The target was a bacterial protein with a helix-turn-helix domain of the cro/C1 type. Its site was a largely helical surface, with nonpolar side chains bordered by charged ones and by loops.

Target sequence: MAYTLNMTPTALKTWRKRNSYSQGRLAKILGVIPLTVSRWERGVRVIPSFLHLALRCLELEGGELKARVRKRKRR

Starting nanobody: QVQLVESGGGLVQAGGSLRLSCAASGRTSSIAIVGWFRQAPGKEREIVGAIVWKGTDTYYADSVRGRVTISRDYAQNTVYLQMNSLKPEDTAVYYCAAYTPGRLPIDNFNKAPQYWGQGTQVTVSS

Modelled complex:
């Protein structure tokens, strides 16, 4: 049923890599430990029902975060 | 800081429709997600649905799916909750609430949104 579908472990891993996040960096942004992201991607922990909205917000804001990381590296 | 003000509540007959508005002001660029919540007497507050502030992605709770639509007026910084086919069990105080990028929700049971409106009463009579 479409209303009960959560993001799949494969979709999360694909999304994370496409957006250039390590498990550790994504975990920090979401306020979880890196092991939690690993467990989601391995399918051993249920992916939360709101996660897709949070990830969409990161896509819309992601250019700013990536730009801030690049500026720190240039220093 | 963000201020949220709900409006559009009232008394409506079962089977009727109602549109609630949530007007946002202040630092609205800091809003990531707007959620609609409701609380009936003697019950816990529950999510109705949510919308990404800078996009169109939405979420609806199973209890209201197919009967509600959340939309946004970008020019007026307003989020709407359109409710159709109202039932007496939809009687509640309806709240809008805002999440910020630093505290994005990852579950329906995440910590409370950072900003809340005062609520608007919806009463559905049989």
């Amino acid at each position: 049923m479409a209303y009960t579908l959560n993001m799949t472990p494969t979709a999360l891993k694909t999304w994370r890599k496409r957006n250039s996040y390590s498990q550790g960096r994504l975990a920090k942004i979401l306020g979880v430990i890196p092991l939690t992201v690993s467990r989601w991607e391995r399918g051993v922990r249920v992916i939360p029902s709101f996660l897709h909205l949070a990830l969409r917000c990161l896509e819309l804001e992601g250019g700013e975060l990536k730009a801030r990381v690049r500026k720190r590296k240039r220093r | 800081q963000v201020q949220l003000v709900e409006s559009g509540g009232g008394l409506v007959q079962a089977g009727g429709s109602l549109r609630l508005s949530c007007a946002a002001s202040g630092r609205t660029s800091s809003i990531a997600i707007v959620g609609w919540f409701r609380q009936a007497p003697g019950k816990e507050r529950e999510i109705v649905g949510a919308i990404v502030w800078k996009g169109t992605d939405t979420y609806y709770a199973d209890s209201v799916r197919g009967r509600v639509t959340i939309s946004r007026d970008y020019a007026q910084n307003t989020v709407y909750l359109q409710m159709n086919s109202l039932k007496p069990e939809d009687t509640a105080v309806y709240y809008c609430a805002a999440y910020t990028p630093g505290r994005l929700p990852i579950d329906n049971f995440n910590k409370a949104p950072q900003y809340w409106g005062q609520g608007t009463q919806v009463t559905v009579s049989s």

Residues are numbered sequentially along each chain, not by an antibody scheme. All structures and outcomes here were predicted by a model, and none was checked by experiment. Each mutant was made from, and compared with, the best design so far, called the reference. Replacements were always in the binder.

## Mutant 1: positions 50, 58 and 104

Isoleucine in place of both Ala50 and Thr58, with aspartate in place of Leu104, made binding far less likely, by the model. No reliable pose emerged. Leu104, in CDR3, had rested on target Ala54, Cys57 and Leu58, while the two CDR2 residues only grazed the site. Burying a carboxylate on that nonpolar patch was a plausible cost, though it was not tested alone.

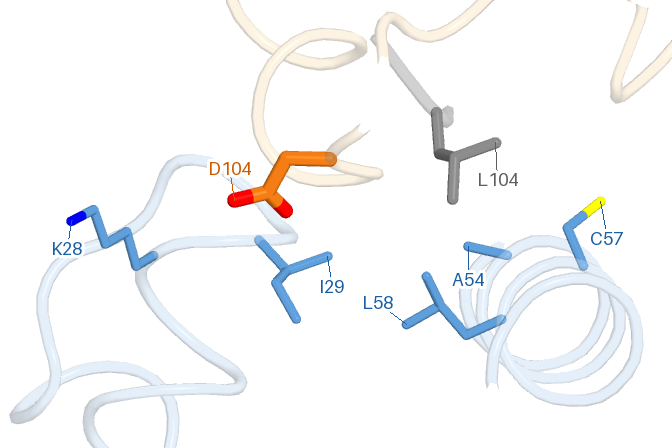
Aspartate in place of Leu104, laid onto the earlier pose near target Ala54, Cys57 and Leu58, with the old side chain gray, the new orange and target residues blue. Throughout, dashed lines are the polar contacts of just the one model drawn; the text counts only contacts that most of the models share.

## Mutant 2: positions 33 and 106

With leucine in place of Ile33 and valine in place of Ile106, the nanobody was more likely to bind, by the model, and became the reference. Leu33, in CDR1, kept its hold on target Leu53 and Cys57. The smaller Val106 still met target Leu30 and Trp40 but exchanged Leu51 for Val32. Elsewhere, binder Lys54 reached target Leu60, and binder Pro101 reached Glu61. Both replacements preserved nonpolar character, suggesting a gain from better fit.

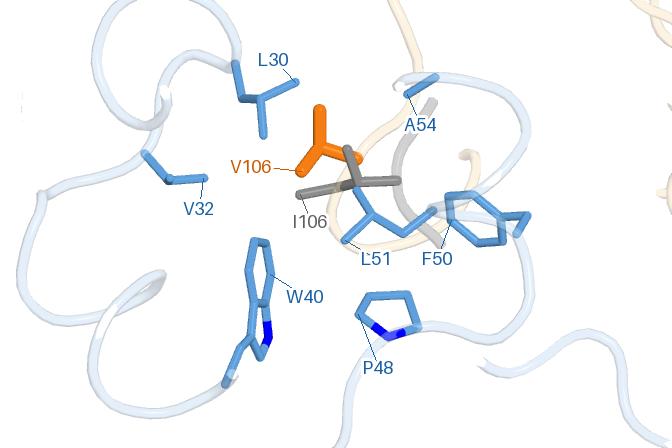
Valine in place of Ile106, among target Leu30, Val32, Trp40 and Leu51.

## Mutant 3: positions 55, 59 and 109

Leucine in place of Gly55, phenylalanine in place of Tyr59 and lysine in place of Phe109 left the model rating binding far less likely. Leu55 gained contact with target Arg56 and Leu60, and Phe59 added Ser49 to the tyrosine's partners, Phe50 and Leu53. Lys109, however, lost the old ring's contact with target Phe50. That loss, or the loss of glycine's backbone freedom, may have outweighed the additions.

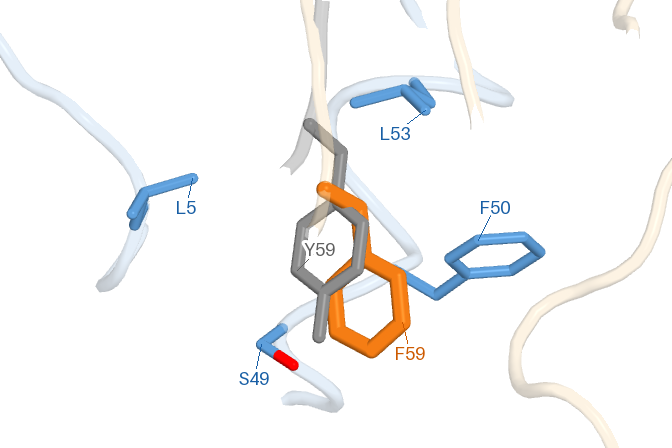
Phenylalanine in place of Tyr59, beside target Ser49, Phe50 and Leu53.

## Mutant 4: positions 104 and 111

This mutant carried phenylalanine in place of Leu104 and tyrosine in place of Lys111, and was far less likely to bind, by the model. Phe104 touched the same residues as leucine, but Tyr111 gave up the lysine's hydrogen bond to the backbone of target Leu30. Either the missing bond or an awkwardly fitting ring could have been responsible.

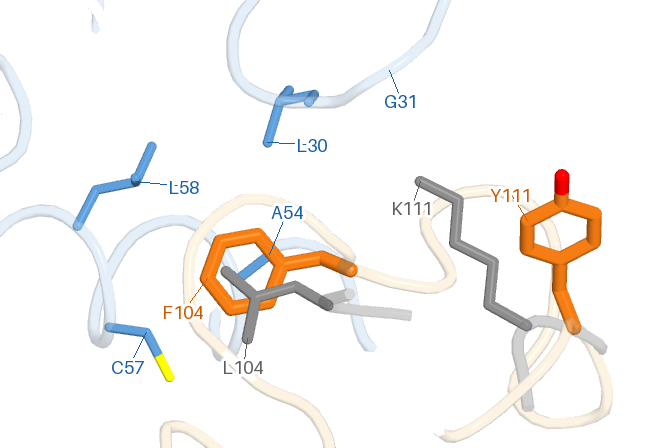
Phenylalanine in place of Leu104 and tyrosine in place of Lys111, near target Leu30, Ala54, Cys57 and Leu58.

## Mutant 5: positions 31, 32 and 52

The model judged binding far less likely with leucine in place of Ile31, aspartate in place of Ala32 and alanine in place of Val52. It could not place the binder with confidence. Ile31 had been peripheral, but Ala32 had lain against target Cys57, and Val52 had spanned Leu53, Arg56 and Cys57. Adding charge while removing nonpolar bulk probably undermined this central packing.

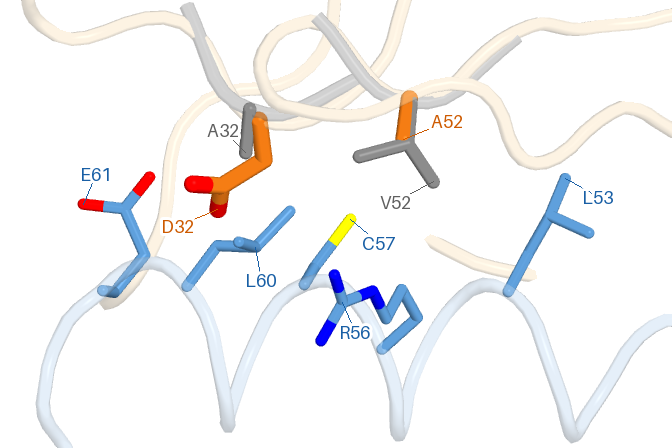
Alanine in place of Val52 and aspartate in place of Ala32, laid onto the earlier pose near target Leu53, Arg56 and Cys57.

## Mutant 6: positions 54, 55 and 104

Tryptophan in place of both Lys54 and Leu104, with threonine in place of Gly55, gave a mutant far less likely to bind, by the model. Trp104 added hydrogen bonds to target Glu61 and the backbone of Ile29, but the pose shifted. Trp54 met target Arg68, abandoning the salt bridge to Glu61, while binder Val52 and Asp57 lost their packing against Arg56. The bulky rings apparently made new contacts at the expense of established ones.

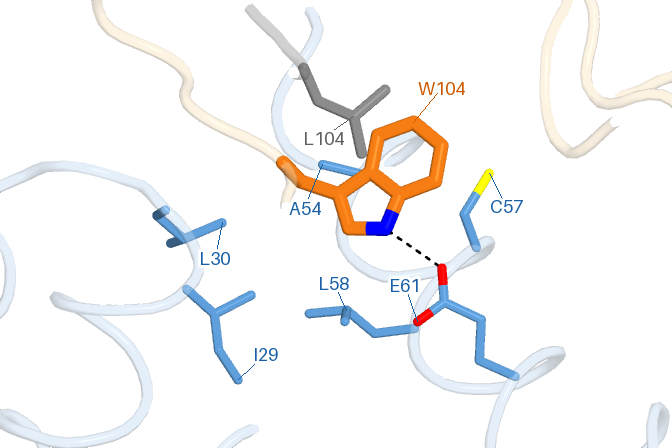
Tryptophan in place of Leu104, near target Ile29, Ala54, Cys57, Leu58 and Glu61.

## Mutant 7: position 54

Arginine in place of Lys54, on its own, lowered the modelled likelihood of binding. Arginine kept both the packing on target Leu60 and Glu61 and the salt bridge to Glu61, so the contacts did not explain the decline. Positive charge alone evidently did not make the two interchangeable.

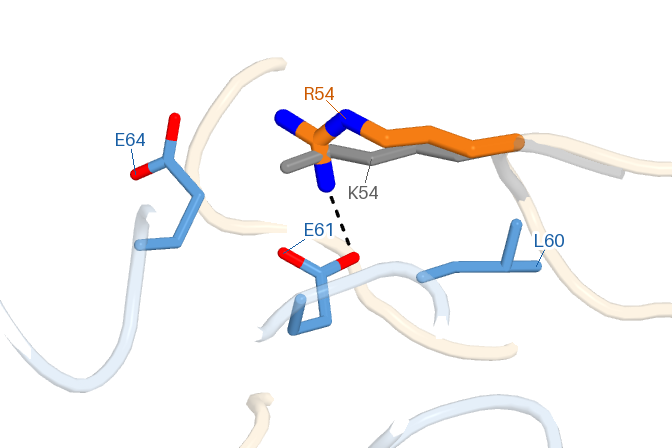
Arginine in place of Lys54, with the old binder laid onto the new pose, near target Leu60, Glu61 and Glu64.

## Mutant 8: positions 57, 59 and 102

Glutamate in place of Asp57, aspartate in place of Tyr59 and serine in place of Gly102 made binding more likely, by the model, and all were carried into the new reference. Glu57 preserved the salt bridge to target Arg56. Asp59 kept contact with target Phe50 and Leu53 and added a hydrogen bond to His52, whose imidazole can donate to a carboxylate. Ser102, like the glycine, had no lasting contact. The new bond was a plausible, though not isolated, source of the gain.

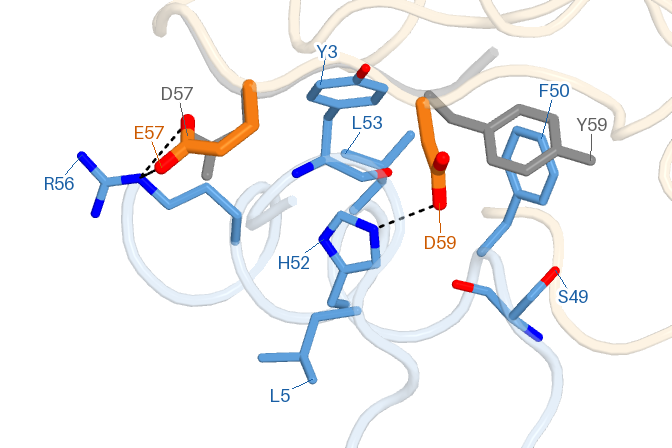
Aspartate in place of Tyr59 and glutamate in place of Asp57, facing target Phe50, His52, Leu53 and Arg56.

## Mutant 9: positions 104 and 106

With arginine in place of both Leu104 and Val106, binding became far less likely, by the model, and no dependable pose was found. Leu104 had covered target Ala54, Cys57 and Leu58, and Val106 had met Leu30 and Trp40. These nonpolar surfaces presumably offered little to compensate for stripping water from two long, charged side chains.

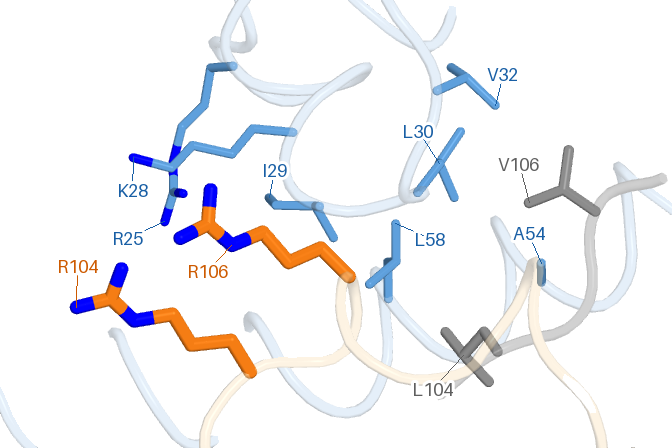
Arginine in place of Val106 and Leu104, laid onto the earlier pose near target Leu30, Val32, Ala54 and Leu58.

## Mutant 10: positions 32, 52 and 58

Valine in place of Ala32, isoleucine in place of Val52 and arginine in place of Thr58 sharply reduced the modelled chance of binding. Val32 additionally reached target Glu61 and Ile52 reached Leu60, while Arg58 stayed marginal. Binder Asp59 lost target Leu53, however, and Pro101 lost Glu61. Extra bulk around target Cys57 may have displaced neighboring contacts.

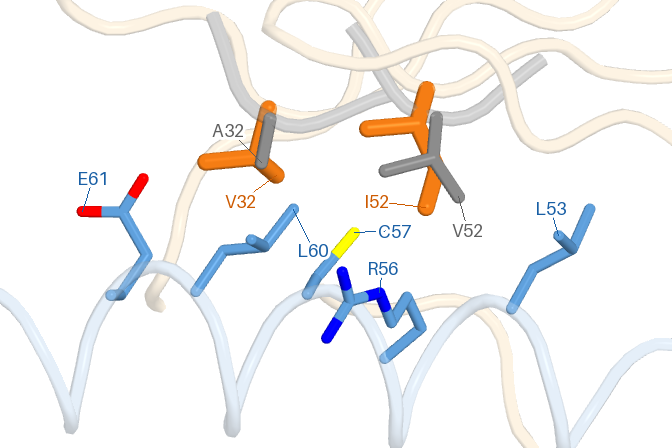
Isoleucine in place of Val52 and valine in place of Ala32, against target Leu53, Cys57, Leu60 and Glu61.

## Mutant 11: position 104

Glutamine in place of Leu104 was enough to make the nanobody far less likely to bind, by the model. Its pose became uncertain. Glutamine is roughly leucine's size but ends in a polar amide, so the patch of target Ala54, Cys57 and Leu58 appeared to need a nonpolar partner.

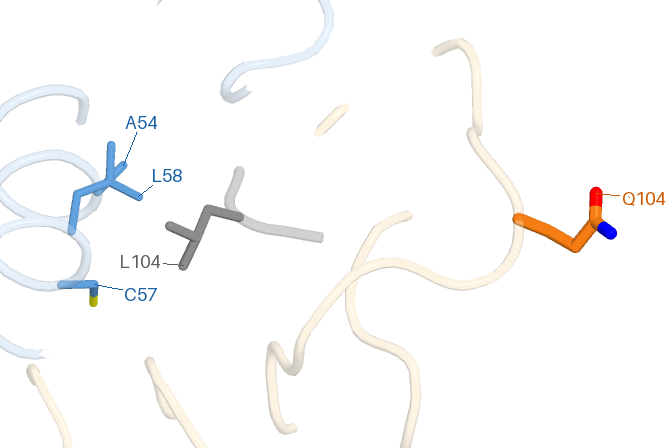
Glutamine in place of Leu104, laid onto the earlier pose near target Ala54, Cys57 and Leu58.

## Mutant 12: positions 33, 54 and 104

Threonine in place of Leu33, aspartate in place of Lys54 and phenylalanine in place of Leu104 also made binding far less likely, by the model. No convincing pose remained. In the reference, Lys54 paired with target Glu61 and Glu64, which would be expected to repel aspartate. Threonine also offered less nonpolar surface to target Leu53 and Cys57, so the ring at 104 could not be singled out.

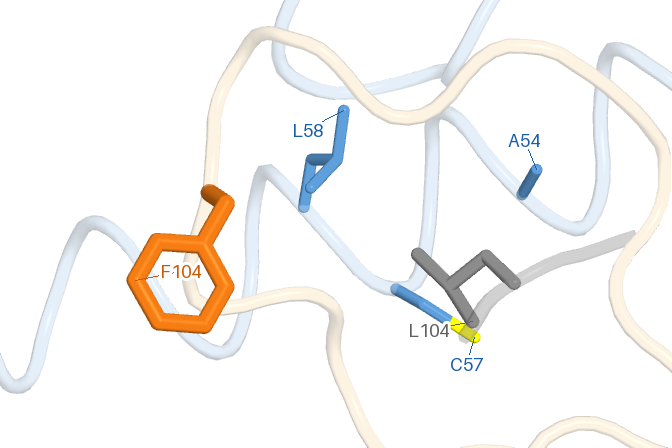
Phenylalanine in place of Leu104, laid onto the earlier pose near target Ala54, Cys57 and Leu58.

## Mutant 13: position 107

Tyrosine in place of Asp107 raised the likelihood of binding, by the model, and this mutant became the reference. The aspartate, in CDR3, had touched only target Pro48. Tyrosine kept that contact, packed against Trp40 and formed hydrogen bonds with Trp40 and Arg45. Binder framework residue Arg65 also gained a hydrogen bond to target Thr4. An aromatic ring with a polar tip seemed well matched to this mixed surface.

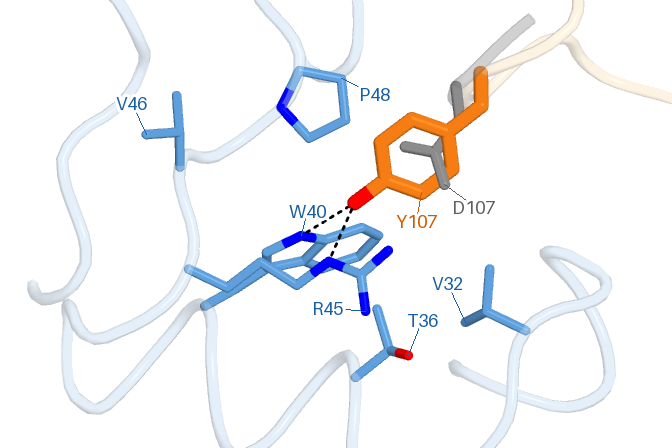
Tyrosine in place of Asp107, beside target Trp40, Arg45 and Pro48.

## Mutant 14: positions 32, 101 and 109

By the model, lysine in place of Ala32, tyrosine in place of Pro101 and glutamate in place of Phe109 left a design far less likely to bind. Lys32 gave up target Cys57 for a salt bridge to Glu61, but binder Lys54 lost its own bridge to that residue. Tyr101 and Glu109 no longer held target Glu61 and Phe50, respectively, and binder Leu33 and Val106 each lost a packing partner. The new ion pair seemed merely to displace an old one as packing eroded.

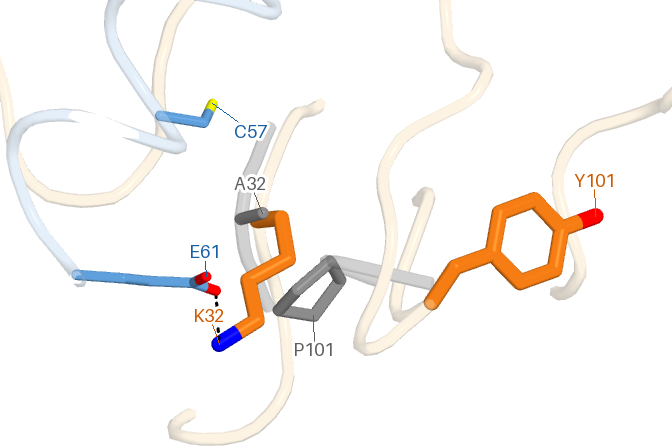
Lysine in place of Ala32 and tyrosine in place of Pro101, near target Cys57 and Glu61.

## Mutant 15: positions 33, 57 and 59

Isoleucine in place of Leu33, aspartate in place of Glu57 and tyrosine in place of Asp59 restored three starting residues and made binding less likely, by the model. Positions 33 and 57 kept their partners. Tyr59 lost the hydrogen bond to target His52, although the backbone of binder Thr58 formed one instead, and binder Ile47 and Ala50 parted from target Phe50. The shorter aspartate may have let that region sit closer.

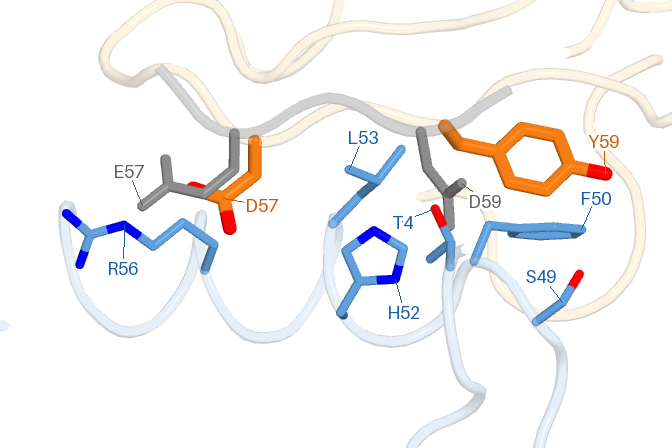
Tyrosine in place of Asp59 and aspartate in place of Glu57, near target Phe50, His52, Leu53 and Arg56.

## Mutant 16: positions 59 and 101

A mutant with tyrosine in place of Asp59 and leucine in place of Pro101 was less likely to bind, by the model. Leu101 added target Cys57 and Leu58 to the proline's contact with Glu61. Yet the bond to target His52 again passed to the Thr58 backbone, and binder Ile47 and Ala50 again lost Phe50. The repetition pointed toward position 59, without clearing Leu101.

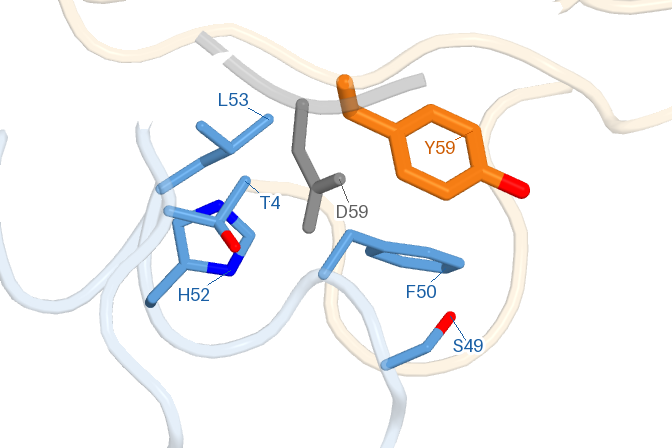
Tyrosine in place of Asp59, near target Phe50, His52 and Leu53.

## Mutant 17: positions 59, 101 and 104

With glutamate in place of Asp59, serine in place of Pro101 and glycine in place of Leu104, the model found binding far less likely. Glu59 retained the hydrogen bond to target His52, but Ser101 lost Glu61 and Gly104 vacated the nonpolar patch. The pose moved, and the bridge from binder Lys54 to target Glu61 broke. Loss of the leucine anchor, perhaps with a looser CDR3, was the likeliest explanation.

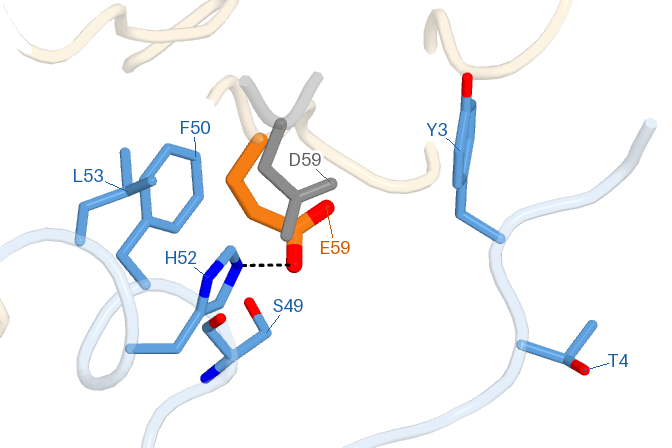
Glutamate in place of Asp59, near target Ser49, Phe50, His52 and Leu53.

## The design and its site

Mutant 13 was the best overall, with a confidently predicted interface, and was far more likely to bind than the starting nanobody, by the model. It carried the replacements Leu33, Glu57, Asp59, Ser102, Val106 and Tyr107.

Final sequence: QVQLVESGGGLVQAGGSLRLSCAASGRTSSIALVGWFRQAPGKEREIVGAIVWKGTETDYADSVRGRVTISRDYAQNTVYLQMNSLKPEDTAVYYCAAYTPSRLPVYNFNKAPQYWGQGTQVTVSS

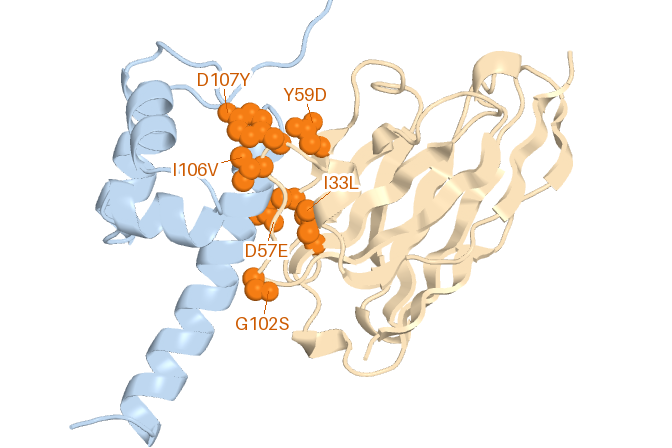
The whole final complex, with the target pale blue, the binder pale orange and side chains that differ from the start as orange spheres.

The predictions favored a closely fitted nonpolar core. Binder Leu104 covered target Ala54, Cys57 and Leu58, and no mutant that replaced it fared well. Ala32, Leu33 and Val52 gathered around target Cys57, Val106 met Leu30 and Trp40, and Phe109 lay against Phe50.

Around that core, the predictions favored specific polar partners: lysine at binder position 54 for target Glu61 and Glu64, a carboxylate at 57 for Arg56, aspartate at 59 for His52, and tyrosine at 107 for Trp40 and Arg45. They argued against polar or charged groups in the core, larger or smaller side chains where the fit was already close, and new contacts gained by breaking established ones. Only the preferences at 54, 104 and 107 rested on single replacements; the others were inferred from contacts and combined changes.